Client: The target is lactoylglutathione lyase: MKLGYTIVYVADVAASLDFFERAFGLKQRFLHESGGYGELETGATALAFAQHDVARSNLGCDYVAAGASASPLGMEIGLVTPDVSAAFEHAVKAGAEGLAPPVIKPWGQTVAYVRCPDGTLVELCTALD

The starting minibinder is: NDLEEARRLARGEPELELEMIDFLRRARWRRREAAASGGSSEARRRAERAIRRGARRMRRYLEEYRRIRASGSGEEAEERIRRLRESQ

Consultant: All structures and outcomes here are computed predictions about the binding interface, not measurements.

Client: What if the binder takes arginine 28 to glutamine, glycine 54 to alanine and methionine 58 to leucine? Arg28 has no lasting contact, Gly54 grazes the target's Trp107, and Met58 rests against it.

Consultant: That is computed to be unfavorable. Leu58 keeps Trp107 and the binder's Glu19 gains a salt bridge to the target's Lys105, but the binder's Phe23 and Ala50 leave the target's Leu128, which may cost more.

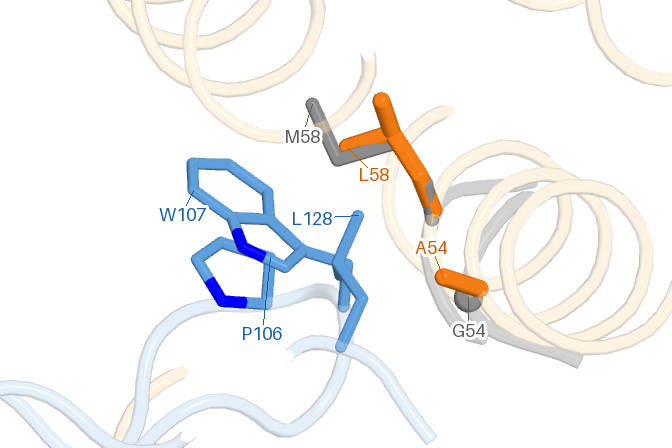
Mutations at binder positions 54 and 58 near Pro106, Trp107 and Leu128, with old side chains gray, new ones orange and target residues blue. Each close-up shows one of several predicted models, with close polar atoms joined by dashes; the discussion ignores those that don't recur across predictions.

Client: And methionine 58 to leucine with tyrosine 61 to phenylalanine? Tyr61 lies against the target's Pro106.

Consultant: The pair is computed to be neutral, so the baseline stays. Both residues keep their partners, suggesting that Tyr61's hydroxyl matters little.

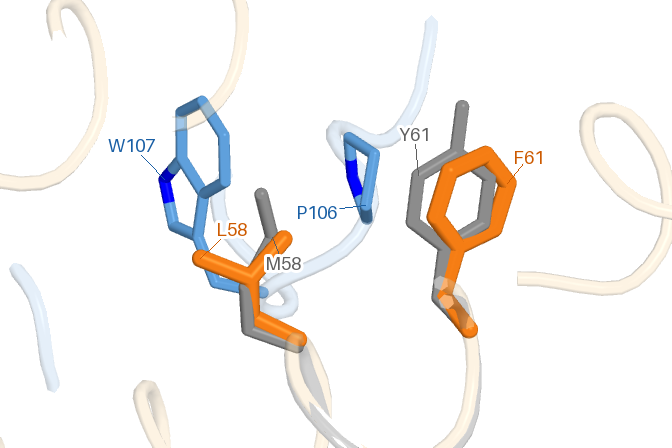
Leu58 and Phe61 near the target's Pro106 and Trp107.

Client: What about just glycine 54 to alanine and methionine 58 to leucine, both beside the target's Trp107?

Consultant: This is computed to be strongly unfavorable, with no reliable placement on the target. Contacts don't explain why it fares worse than the version that includes Gln28.

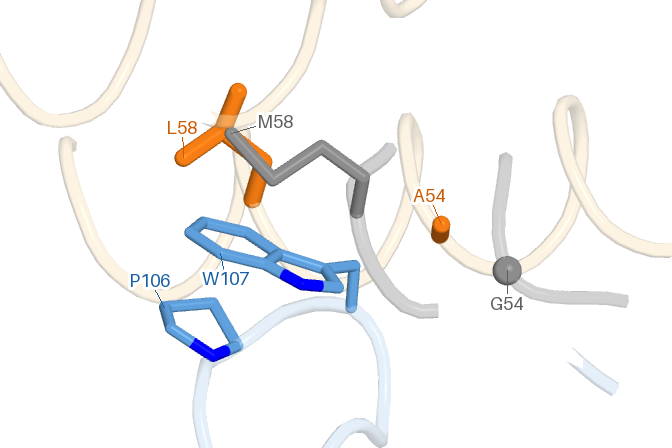
Ala54 and Leu58 near the target's Pro106 and Trp107.

Client: Glutamate 19 to tyrosine and alanine 50 to arginine? Glu19 brushes the target's Pro106 and Trp107; Ala50 meets its Leu128 and Asp129.

Consultant: These are computed to be very unfavorable, leaving the binding mode uncertain. Either bulky replacement might crowd the interface.

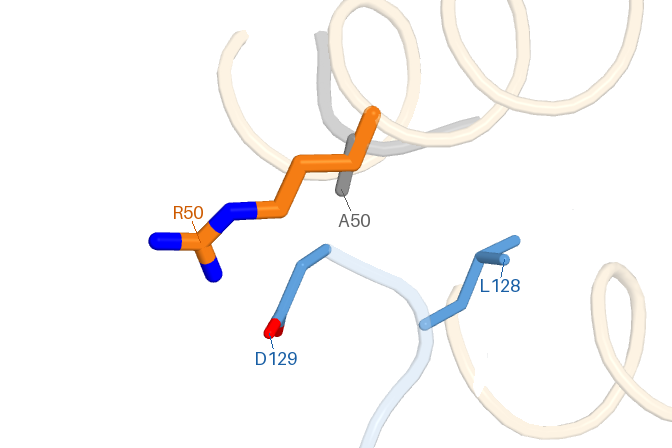
Arg50 near the target's Leu128 and Asp129.

Client: Glutamate 19 to arginine, glycine 54 to glutamine and arginine 85 to glutamate? All three only skim the target, Arg85 at Ile104.

Consultant: The set is computed to be highly unfavorable. No trustworthy complex emerges, so the cause is unclear.

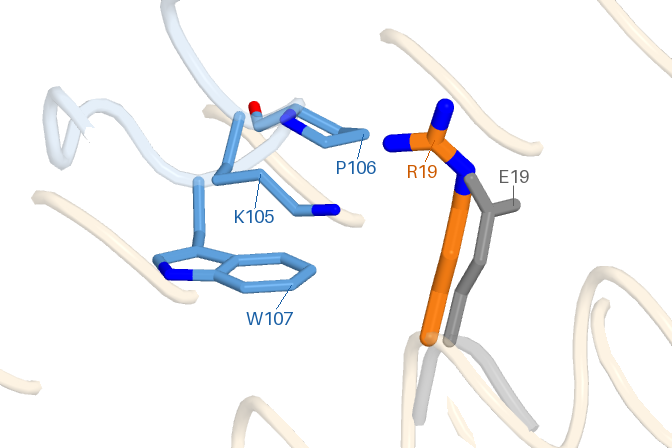
Arg19, overlaid on the baseline's pose, near the target's Lys105, Pro106 and Trp107.

Client: Arginine 26 to serine, arginine 30 to leucine and glycine 54 to alanine? Arg26 touches the target's Trp107 and Gln109 and forms a salt bridge with Glu123. Arg30 lies against Leu128, hydrogen-bonding to its backbone.

Consultant: Together they are computed to be favorable and become the baseline. Ser26 hydrogen-bonds to the target's Gln109, and all three new residues touch its Leu128. A more nonpolar setting for that leucine plausibly outweighs losing both arginines' polar bonds and the salt bridge from the binder's Asp22 to the target's Lys105.

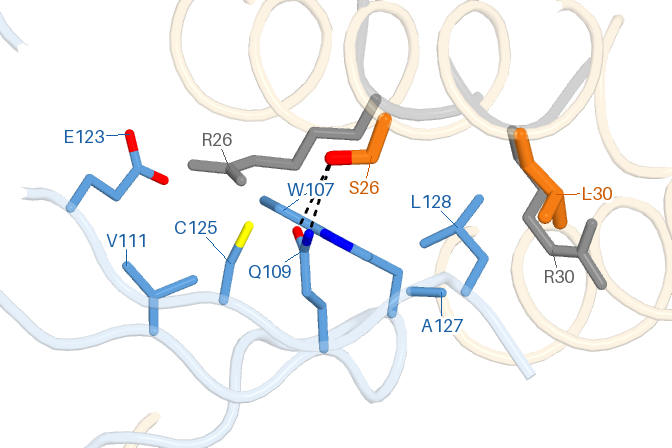
Ser26 and Leu30 near the target's Trp107, Gln109, Glu123 and Leu128.

Client: Leucine 30 to valine, alanine 50 to serine and tyrosine 61 to isoleucine? They currently meet the target's Leu128, Asp129 and Pro106, respectively.

Consultant: The result is computed to be sharply unfavorable, without a dependable docked structure. Valine and isoleucine branch near the backbone and may not reach as far.

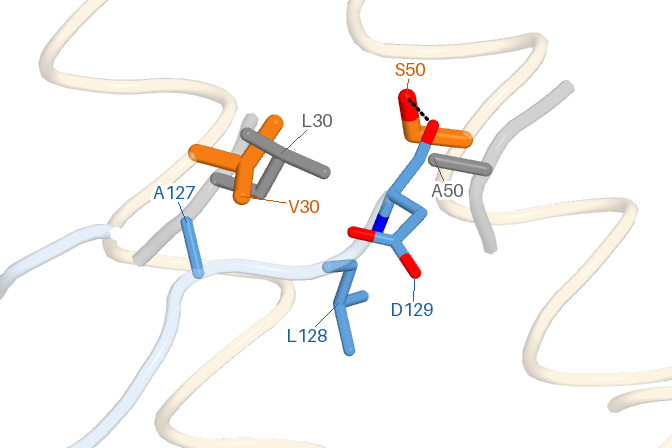
Val30 and Ser50 near the target's Ala127, Leu128 and Asp129.

Client: Aspartate 2 to glutamate, glutamate 19 to leucine and alanine 27 to valine? Asp2 has no stable contact, Glu19 now rests on the target's Trp107, and Ala27 just reaches its Leu128.

Consultant: This design is computed to be favorable, and all three mutations carry forward. Leu19 sits against Trp107 and Val27 against Leu128, while Glu2 makes no lasting contact. Nonpolar side chains probably suit these greasy partners, though their shares can't be separated.

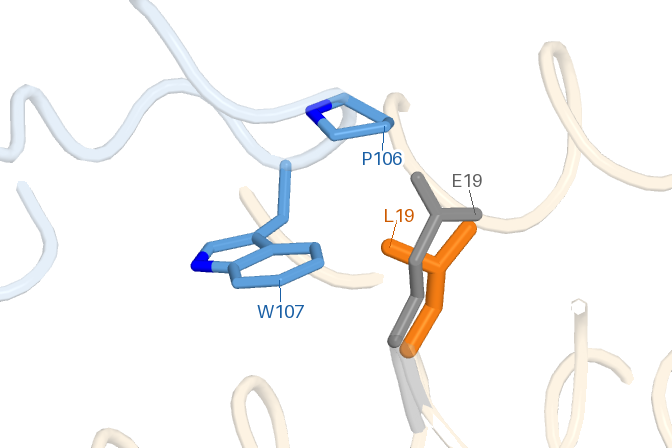
Leu19 near the target's Pro106 and Trp107.

Client: Phenylalanine 23 to tryptophan, leucine 30 to methionine and arginine 57 to tyrosine? Phe23 and Arg57 touch the target's Trp107, and Leu30 its Leu128.

Consultant: That is computed to be unfavorable by a wide margin. Those contacts persist and Met30 adds the target's Ala127, but the binder's Val27 loses Leu128. Larger rings may disturb the fit.

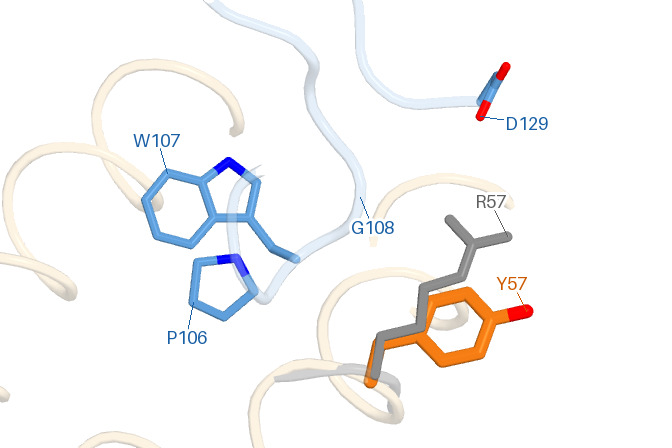
Tyr57 near the target's Pro106, Trp107, Gly108 and Asp129.

Client: Arginine 25 to asparagine, alanine 50 to asparagine and tyrosine 61 to tryptophan? Arg25 forms a salt bridge with the target's Glu123, Ala50 touches its Asp129, and Tyr61 its Pro106.

Consultant: These are computed to be markedly unfavorable. Asn50 hydrogen-bonds to the target's Leu128 backbone and Trp61 keeps Pro106, but the short, uncharged Asn25 loses the salt bridge, a likely cost.

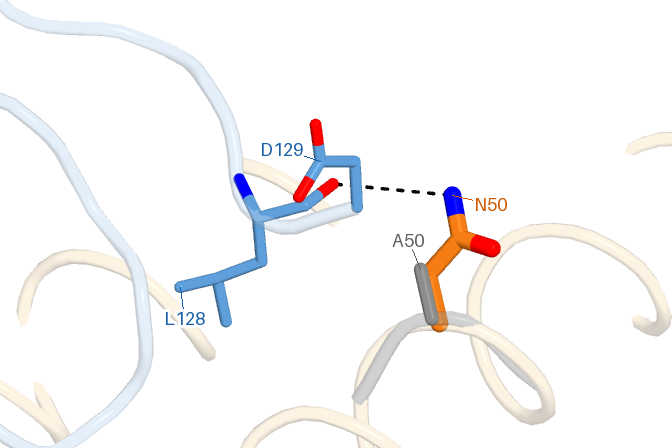
Asn50 near the target's Leu128 and Asp129.

Client: Aspartate 22 to glutamate, valine 27 to glutamate and arginine 57 to tyrosine? Asp22 and Arg57 flank the target's Trp107; Val27 touches its Leu128.

Consultant: The change is computed to be very unfavorable, although Glu22 and the binder's Arg25 gain salt bridges to the target's Lys105 and Glu76. Charged Glu27 hardly reaches Leu128 and probably suits it poorly. Tyr57 keeps Trp107 but is also suspect, appearing in two poor designs.

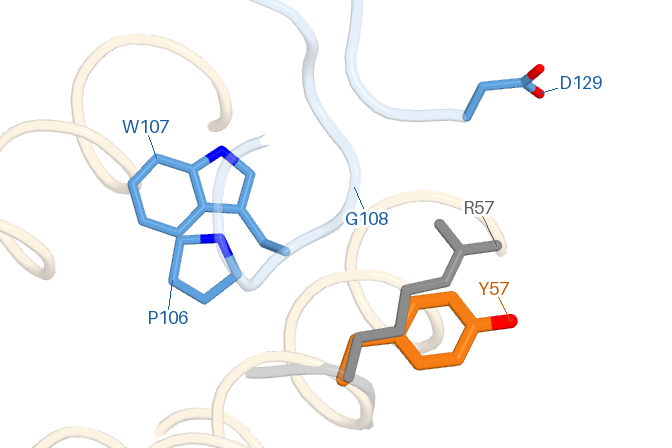
Tyr57 beside the target's Pro106, Trp107, Gly108 and Asp129.

Client: Serine 26 to threonine and alanine 54 to methionine? Both touch the target's Leu128, and Ser26 hydrogen-bonds to its Gln109.

Consultant: The pair is computed to be strongly unfavorable. Thr26 keeps the hydrogen bond and Met54 meets the target's Trp107, but both leave Leu128, as does the binder's Val27. Space here seems limited.

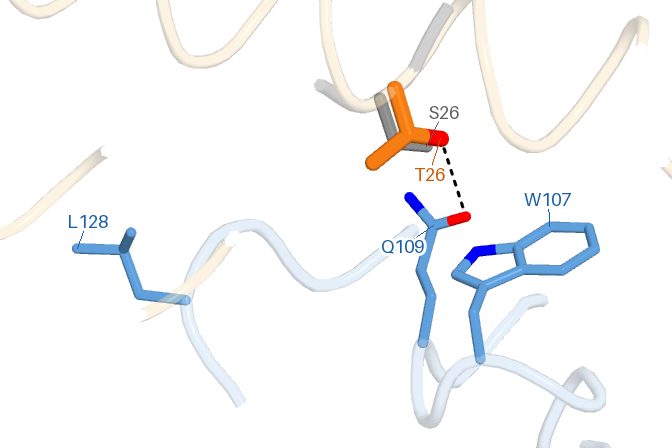
Thr26 near the target's Trp107, Gln109 and Leu128.

Client: Methionine 58 to phenylalanine and arginine 85 to tyrosine? Met58 rests on the target's Trp107, while Arg85 has no persistent contact.

Consultant: They are computed to be favorable, giving a new baseline. Phe58 spans the target's Pro106 and Trp107, while Tyr85 touches Pro106 and hydrogen-bonds to Lys105. Aromatic faces tend to fit well against proline rings, which may explain the joint gain.

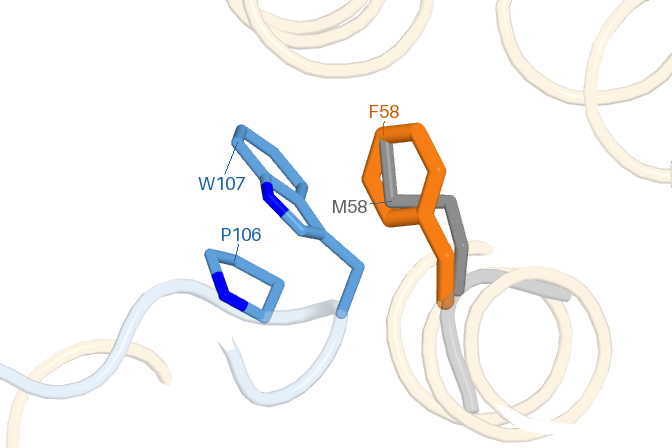
Phe58 near the target's Pro106 and Trp107.

Client: Phenylalanine 23 to methionine, valine 27 to tyrosine and glutamine 88 to isoleucine? Phe23 spans the target's Trp107 and Leu128, Val27 meets Leu128, and Gln88 touches Ile104 and Pro106.

Consultant: This is computed to be highly unfavorable. Ile88 adds the target's Lys105, but Met23 loses Leu128, Tyr27 only grazes it, and the binder's Tyr85 loses its hydrogen bond. Those losses probably dominate.

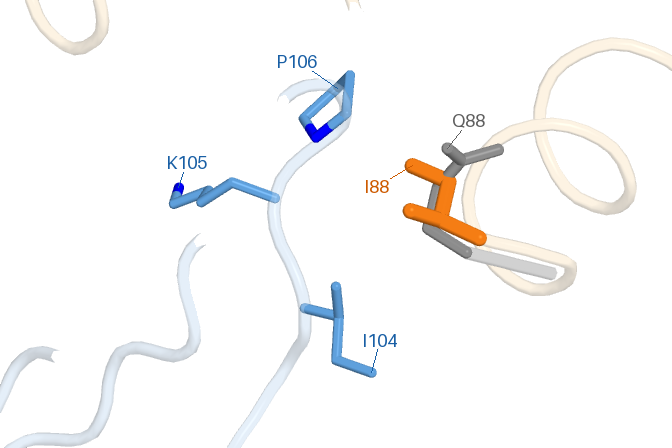
Ile88 near the target's Ile104, Lys105 and Pro106.

Client: Leucine 19 to glycine, alanine 54 to glycine and tyrosine 85 to leucine? Leu19 touches the target's Trp107, Ala54 its Leu128, and Tyr85 its Lys105 and Pro106.

Consultant: The effect is computed to be large and unfavorable. Both glycines merely brush Trp107, and Leu85 keeps Pro106 without the hydrogen bond. Glycine removes nonpolar surface and may also loosen the helices.

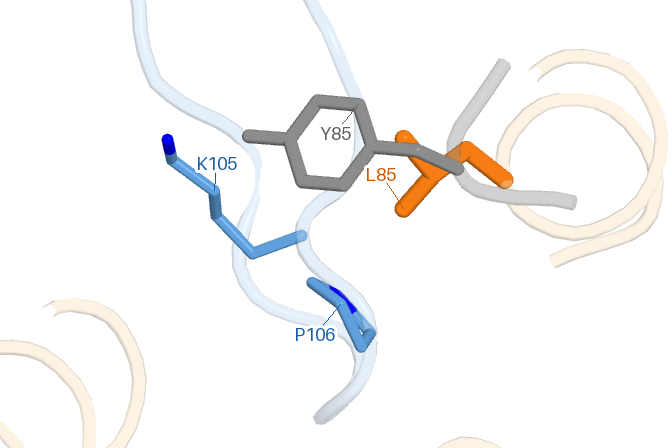
Leu85 near the target's Lys105 and Pro106.

Client: Leucine 19 to isoleucine, alanine 50 to isoleucine and arginine 53 to serine? Leu19 meets the target's Trp107; Ala50 touches its Asp129, which Arg53 skims.

Consultant: That is computed to be unfavorable. Ile19 keeps Trp107 and Ser53 loses contact. Ile50 reaches the target's Leu128, perhaps displacing the binder's Val27 and Leu30, which both leave it.

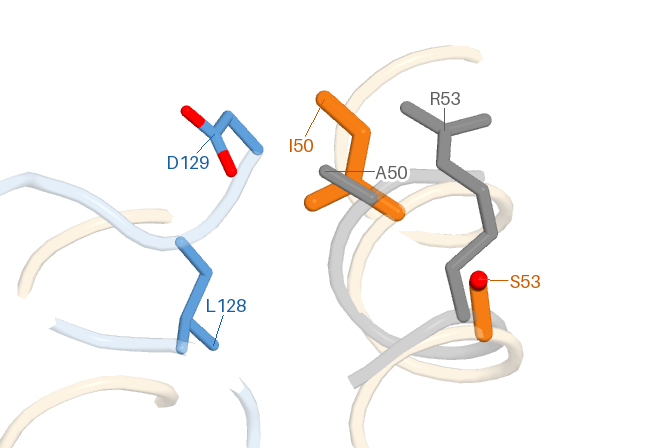
Ile50 and Ser53 near the target's Leu128 and Asp129.

Client: Valine 27 to leucine, arginine 53 to tyrosine and glutamine 88 to phenylalanine? Val27 touches the target's Leu128, Arg53 skims its Asp129, and Gln88 meets Ile104 and Pro106.

Consultant: These are computed to be sharply unfavorable. Leu27 and Tyr53 hardly engage their partners, and Phe88 loses Ile104. Shape apparently matters as well as nonpolar character.

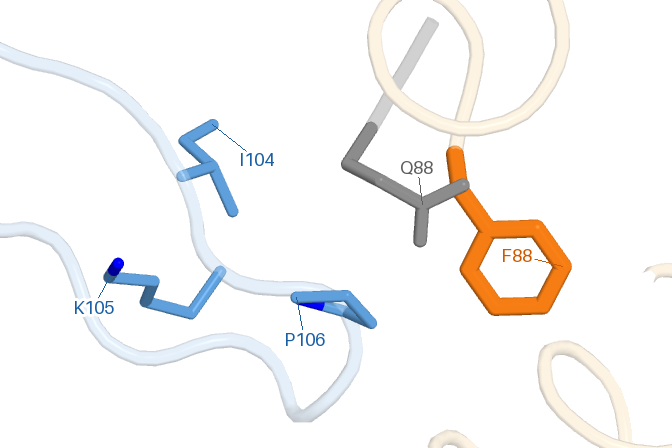
Phe88 near the target's Ile104, Lys105 and Pro106.

Client: Tyrosine 61 to histidine and tyrosine 85 to tryptophan? Both touch the target's Pro106, and Tyr85 hydrogen-bonds to its Lys105.

Consultant: The pair is computed to be unfavorable. Both keep Pro106 and His61 hydrogen-bonds to its backbone, but the Lys105 bond disappears and the binder's Gln88 leaves Pro106, possibly outweighing that gain.

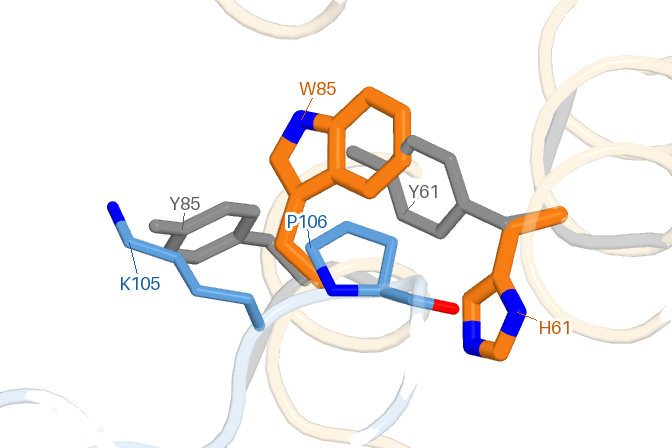
His61 and Trp85 near the target's Lys105 and Pro106.

Client: Which design is best overall?

Consultant: The one carrying Glu2, Leu19, Ser26, Val27, Leu30, Ala54, Phe58 and Tyr85. It is computed to be far more favorable than the start, with a confidently predicted interface: NELEEARRLARGEPELELLMIDFLRSVRWLRREAAASGGSSEARRRAERAIRRAARRFRRYLEEYRRIRASGSGEEAEERIRRLYESQ

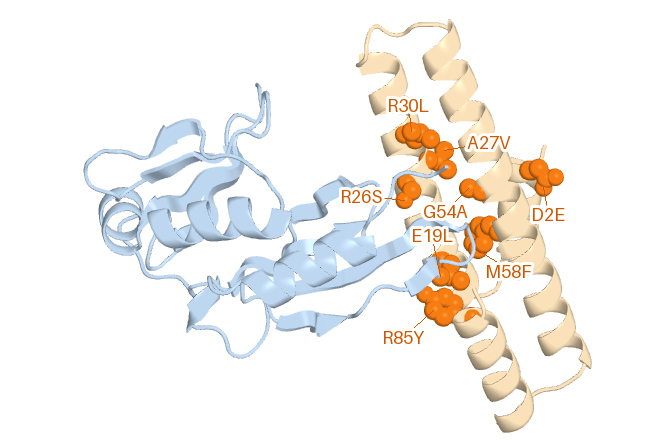
The final complex, with the target pale blue, the binder pale orange and mutated side chains as orange spheres.

Client: What does this target want from a binder?

Consultant: The predictions favor close, largely nonpolar cover of two target loops. Around the target's Pro106 and Trp107, they favor binder Leu19 and aromatic rings at 23, 58, 61 and 85, flanked by Asp22, Arg57 and Gln88. Around its Leu128, they favor Phe23 and Leu30 with compact Ser26, Val27 and Ala54, plus a small Ala50 by Asp129. The binder's Trp29 covers the target's Val80 and Ala127.

The favored polar links run from binder Arg25 to target Glu123, Ser26 to Gln109, and Tyr85 to Lys105. The predictions discourage extra bulk at 26, 27, 50 and 54, charge at 27, tyrosine at 57, and trading nonpolar fit for salt bridges. Since the mutations come in groups, each single-position preference remains an inference.